# Designing a minibinder for a DUF4242 protein

A phenylalanine on one strand of the target offers its ring to a binder, with nonpolar side chains and several acidic ones nearby. The target is a DUF4242 domain-containing protein from an Alphaproteobacteria bacterium, and the sequence may represent a single domain.

Target sequence: MHLTEKAITENFDLLFYLEGKNAAGEAIWCYVTVPPDEVEVFLEQSAQPGFRPAEFADIVASGTGEPTDQEKDRLEDELGLERGVL

Starting minibinder, 64 residues: SEEEFIEIMEEVVEELAEEYGMPEKAVRLMEVLIRLFANDPERAIRYLELAFRAFLRKRRREAQ

The predicted pose of the binder on its target:
């Protein structure tokens, strides 16, 4: 999985974007939030084989292909982000 | 050095927290960001500014 730091939520969590592929070779993606005290462990675990984001972070959106503009807009509103940051 | 950057910026964050009454969680996030990006001070400062702006956005929304 490829991981990117994307934003800081209004509740002061880090928002990460993760992307990879499923067994069928389809692109998959998720956005996860991680509270400050868990960030170091999350990053350490994200580098390990077999990393499963739901074990270490709250998945706030996920899907296949690419996230749509509508999904990003919803996340921006829900997480208190500036419009267009995602 | 990374150690000097961390020491300086943690002091800055503590002073900001006291001056603006920032929640403990926001301060903790800023300290994590300082350490996470200690080898890239320009990036670390950019993220600290984003965290502070997130605090101001929350405070403004709560005041309305």
């Amino acid at each position: 999985m490829h991981l990117t730091e994307k934003a800081i939520t209004e509740n002061f969590d880090l928002l990460f974007y993760l992307e990879g592929k499923n067994a069928a070779g389809e692109a998959i993606w998720c956005y996860v939030t991680v509270p400050p005290d868990e960030v170091e462990v999350f990053l350490e675990q994200s580098a390990q084989p077999g990393f499963r984001p739901a074990e270490f972070a709250d998945i706030v959106a996920s899907g296949t292909g690419e996230p749509t503009d509508q999904e990003k807009d919803r996340l921006e509103d829900e997480l208190g982000l500036e419009r267009g940051v995602l | 050095s990374e150690e000097e950057f961390i020491e300086i910026m943690e002091e800055v964050v503590e002073e900001l927290a006291e001056e603006y009454g920032m929640p403990e969680k926001a301060v903790r996030l800023m300290e994590v960001l300082i350490r996470l990006f200690a080898n890239d001070p320009e990036r670390a400062i950019r993220y600290l500014e984003l965290a502070f702006r997130a605090f101001l956005r929350k405070r403004r929304r709560e005041a309305q």

The binder meets this site with its second and third helices. The structures and binding effects described here may be plausible, but all are computed rather than measured. Each variant is built from the best design so far, called the working design, and compared with it.

## 1. K25D and R28K

On helix 2, binder K25 pairs with target D13, hydrogen bonds to the N11 backbone and lies against F12 and P36. Binder R28 touches target P36 and pairs with D37. What happens with K25D and R28K?

The variant is far less likely to bind, by the model. Binder D25 keeps only the F12 contact, while K28 still pairs with D37. The likelier culprit is the aspartate, which puts negative charge near target D13, though it is not tested alone.

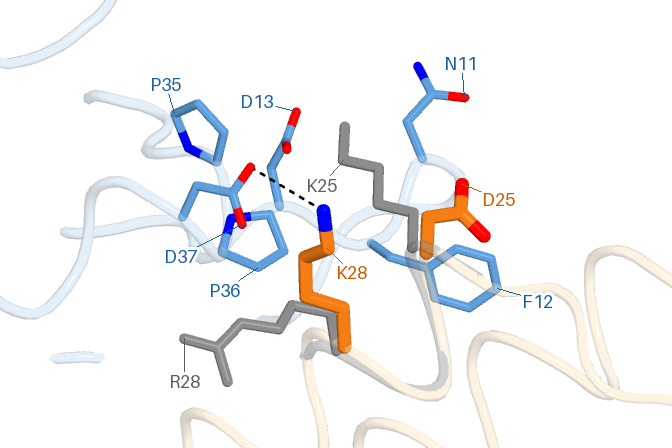
K25D and R28K, with old side chains in gray, new ones in orange, and target residues including F12, D13 and D37 in blue. The close-ups each come from a single predicted structure, whose polar contacts are dashed; a bond that most other predictions lack is treated as absent in the text.

## 2. L29I and K58L

Binder L29 nestles among target I8, F12, L14 and P36, while K58 on helix 3 rests against target E10 and F12. How do L29I and K58L fare?

Together they are expected to hurt. The isoleucine misses I8 and L14 and the new leucine misses E10, although binder A54 gains contact with F12. Either the altered branching or the loss of positive charge beside E10 could be responsible.

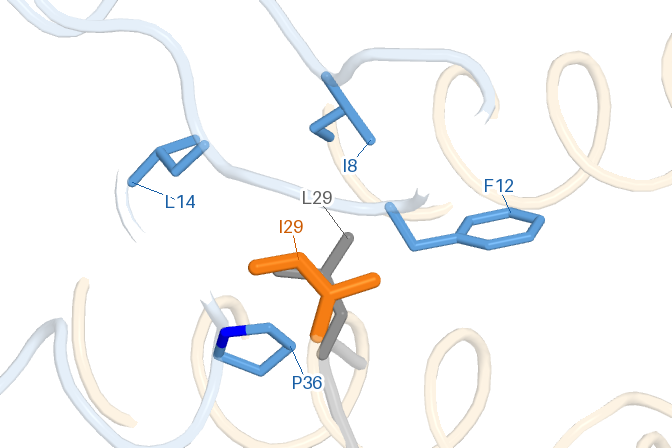
L29I among target I8, F12, L14 and P36.

## 3. K58D

What if binder K58, alongside target E10 and F12, becomes aspartate?

This change is expected to hurt badly. D58 only grazes those residues, and binder A54 again meets F12. A short acid probably gives up the packing of lysine's long chain while repelling E10.

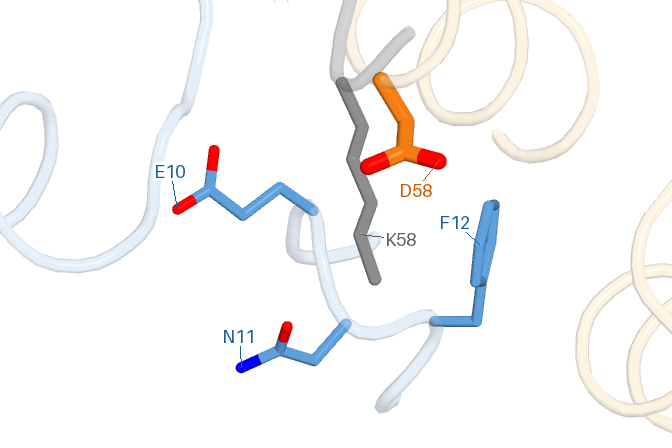
K58D beside target E10, N11 and F12.

## 4. R57D

Binder R57, on helix 3, forms a salt bridge with target E82 and a hydrogen bond to the G80 backbone. What does R57D do?

The model makes binding less likely. D57 has no lasting contact, and binder L29 and L33 both lose target L14. Aspartate cannot donate the hydrogen bond and may be repelled by E82.

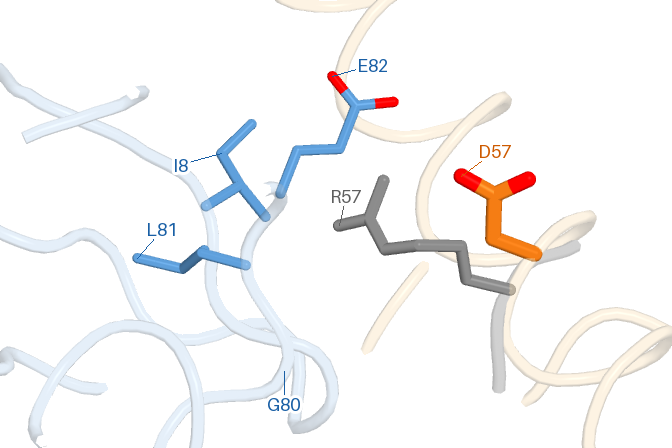
R57D near target G80, L81 and E82.

## 5. K25F

Binder K25 combines polar bonds to target N11 and D13 with packing against F12 and P36. How does phenylalanine do in its place?

Binding becomes far less likely, by the model. The binder cannot be placed reliably, so its new contacts are unknown. Taken with K25D, this suggests that the site favors lysine's charged tip, which a ring cannot supply.

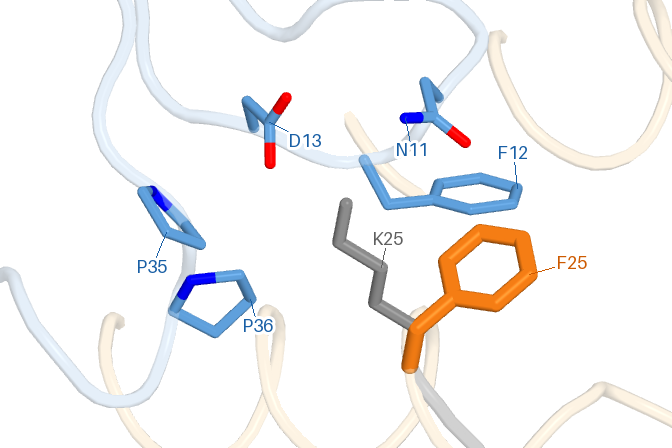
K25F, overlaid on the earlier design's pose, with target N11, F12, D13 and P36.

## 6. A26S, R53N and R57Q

Binder A26 touches target F12. Binder R53 and R57 pair with target E82, and R57 also bonds to the G80 backbone. What follows from A26S, R53N and R57Q?

The combination is expected to hurt greatly. S26 still touches F12, N53 makes no stable contact, and Q57 hydrogen bonds to E82. Losing the salt bridges is a plausible cause, but the serine's share cannot be separated.

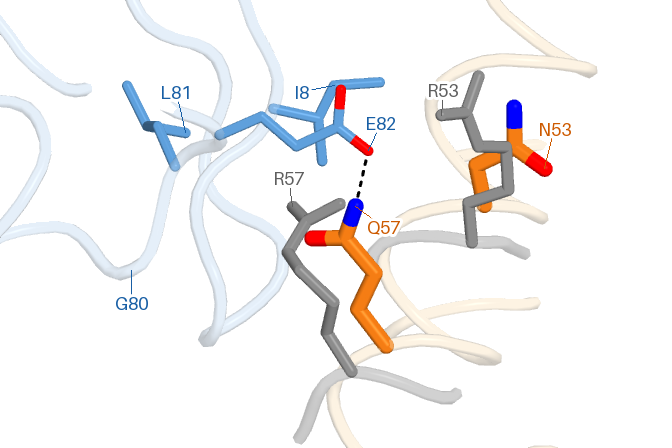
R57Q and R53N near target G80, L81 and E82.

## 7. R28K, L29A and Y47K

Binder R28 meets target P36 and D37, and binder L29 sits among I8, F12, L14 and P36. On helix 3, Y47 merely brushes target E5 and I8. What comes of R28K, L29A and Y47K?

These changes are expected to help, and all enter the working design. K28 keeps the arginine's contacts, and A29 keeps all of the leucine's except L14. K47 forms a salt bridge with target E5, while binder R43 loses its own. Binder V32 now reaches target L14, and binder L33 trades L14 for E5 and I8. The new charge pairing or the repacking of helix 2 may explain the gain, but no change is isolated.

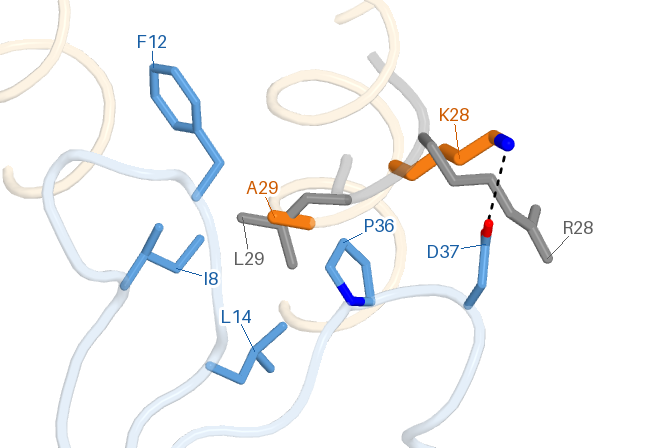
L29A and R28K with target I8, F12, L14, P36 and D37.

## 8. E15R

Binder E15 lies on helix 1 and has no regular partner on the target. Does reversing its charge with E15R matter?

By the model, binding is about as likely as before, and the change is not kept. R15 also stays clear of the target, probably too distant for its charge to count.

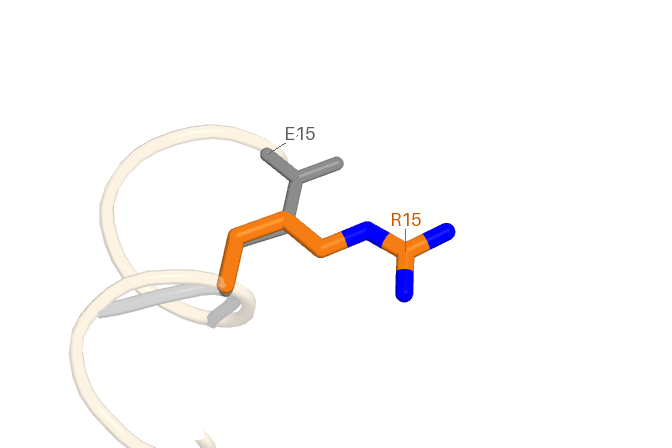
E15R, with no target residue close enough to draw.

## 9. R60A

Binder R60, near the end of helix 3, makes no sustained contact with the target. What does trimming it to alanine do?

Little difference is expected, so the working design keeps R60. The alanine makes no sustained contact either, suggesting that this side chain contributes little to the interface.

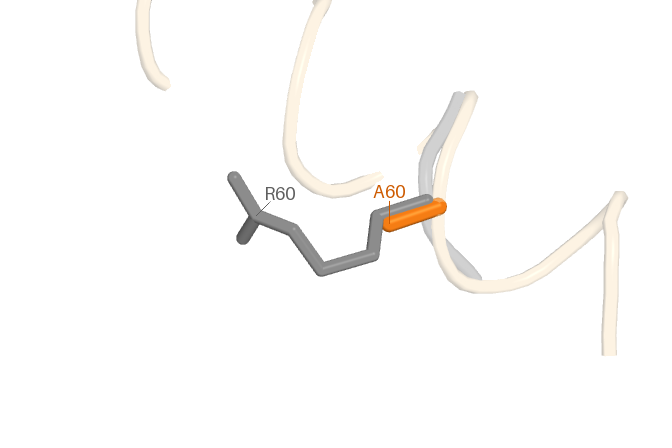
R60A, with no target residue within drawing range.

## 10. P23L, K25R and A29H

Binder P23, in a loop, touches target F12. Binder K25 engages target N11, F12, D13 and P36, and binder A29 meets I8, F12 and P36. How does the site respond to P23L, K25R and A29H?

The model rates this variant much less likely to bind and finds no dependable arrangement for the complex. Histidine might fit poorly in the nonpolar patch, arginine might disturb lysine's bonding geometry, or the loop might change shape. There are no reliable contacts to decide among these.

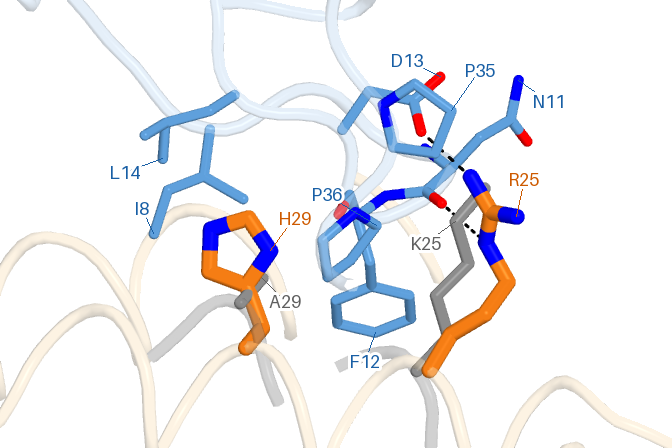
A29H and K25R with target I8, N11, F12, D13 and P36.

## 11. L33R

Binder L33, on helix 2, leans against target E5 and I8. What is the effect of an arginine here?

It is expected to hurt. R33 pairs with E5 and touches target A7 and I8, but binder K47 loses its hold on E5. The arginine seems to compete for an acid that already has a partner.

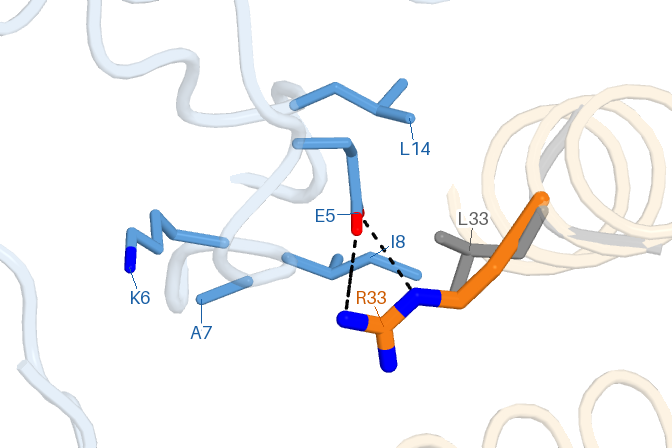
L33R beside target E5, A7 and I8.

## 12. F37Y

The ring of binder F37, on helix 2, rests against target E5. What does adding a hydroxyl with F37Y do?

The variant is more likely to bind, by the model, and becomes the working design. Y37 retains the packing and adds a hydrogen bond to E5. Since this is the only change, that bond is the probable source of the gain.

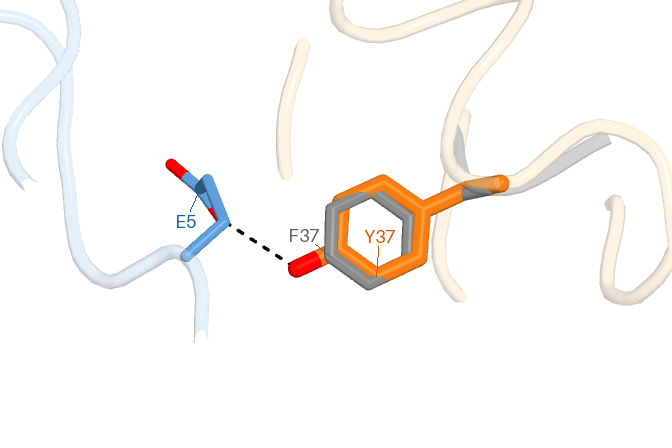
F37Y next to target E5.

## 13. P23F, A26R and M30Y

Binder P23 and A26 both contact target F12, while M30 on helix 2 scarcely reaches target I8. Where do P23F, A26R and M30Y lead?

They are expected to do considerable harm. F23 and R26 still touch F12, Y30 meets I8, and binder K58 gains a salt bridge to target E10. However, binder A29 loses F12, K47 loses a hydrogen bond to the target's K6 backbone, and R53 loses its pairing with target E82. The added bulk may shift the binder out of its close fit.

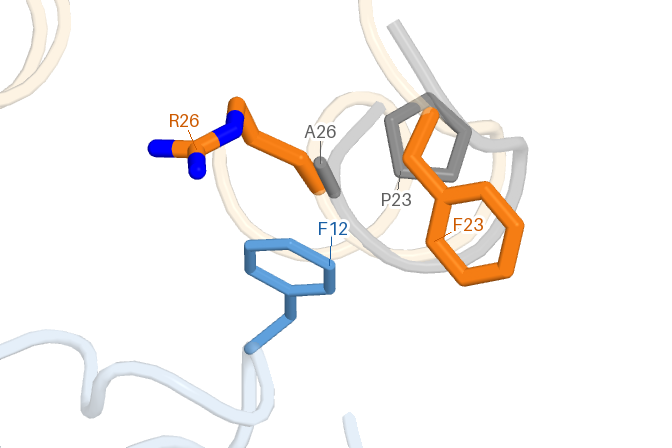
P23F and A26R with target F12.

## 14. L36M

Binder L36, on helix 2, touches target E5. How does the more flexible methionine compare?

It is expected neither to help nor to hurt, and leucine stays. M36 keeps E5 and also reaches target F16, but the extra contact brings no evident predicted benefit.

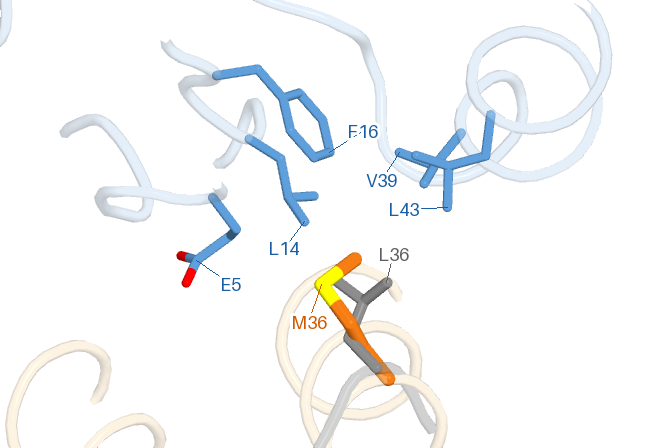
L36M with target E5, L14, F16, V39 and L43.

## 15. V32A, L33F and Y37F

Binder V32 fits against target L14, P36 and V39. Binder L33 touches target E5 and I8, and binder Y37 hydrogen bonds to E5. What results from V32A, L33F and Y37F?

By the model, binding is much less likely. A32 retains only L14, while F33 meets target A7, I8 and L14. F37 touches E5 without the hydrogen bond, and binder K47 loses its salt bridge there. Undoing F37Y probably explains part of the drop, and the altered packing may add to it.

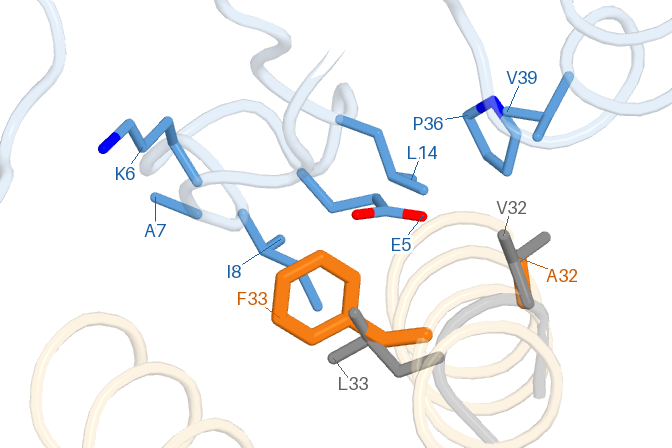
L33F and V32A with target E5, I8, L14, P36 and V39.

## 16. E3R and A54I

Neither binder E3 on helix 1 nor A54 on helix 3 consistently touches the target. What happens with E3R and A54I?

The pair is expected to help, and both are kept. R3 has no regular partner, and I54 just skims target I8, T9, E10 and F12. Binder P23 loses target F12, and binder R57 loses E82. The contacts do not explain the gain, though better space filling or a more positive charge facing an acidic target could contribute.

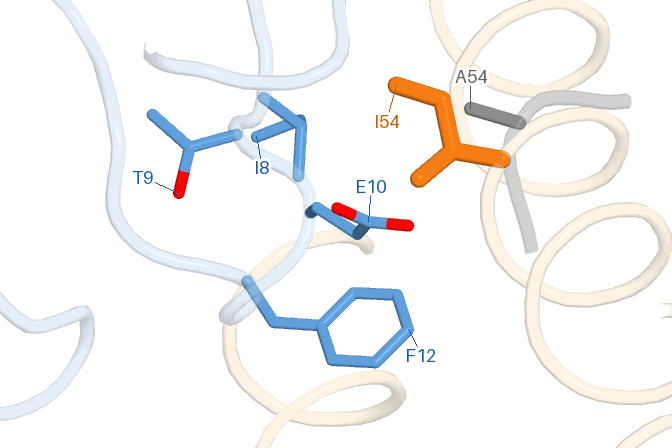
A54I near target I8, T9, E10 and F12.

## What this target wants from a binder

The best design overall is variant 16, carrying E3R, R28K, L29A, F37Y, Y47K and A54I. By the model, it is far more likely to bind than the starting design, and its interface is predicted with confidence.

Final sequence: SEREFIEIMEEVVEELAEEYGMPEKAVKAMEVLIRLYANDPERAIRKLELAFRIFLRKRRREAQ

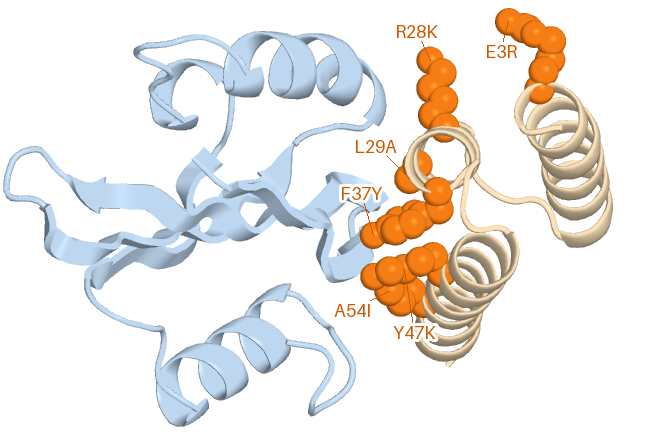
The final complex, with the target in pale blue, the binder in pale orange and side chains that differ from the start as orange spheres.

The predictions favor a nonpolar center over target I8, F12, L14, P36 and V39. The binder supplies it with small A26 and A29, aliphatic V32 and L33, and A51 and F55 from helix 3.

Around that center, they favor long, positive side chains facing the target's acids: binder K25 at D13, K28 at D37, K47 at E5, and K58 and R61 at E10. Hydrogen bond donors complete the fit, with binder Y37 reaching target E5 and binder R57 reaching the G80 backbone. The tyrosine is the only predicted gain traced to a single change.

The predictions argue against acids at binder positions 25, 57 and 58, phenylalanine at 25, and an arginine at 33 that competes with K47. They also discourage crowding target F12 with large side chains or shrinking binder V32, although that evidence comes from combined changes.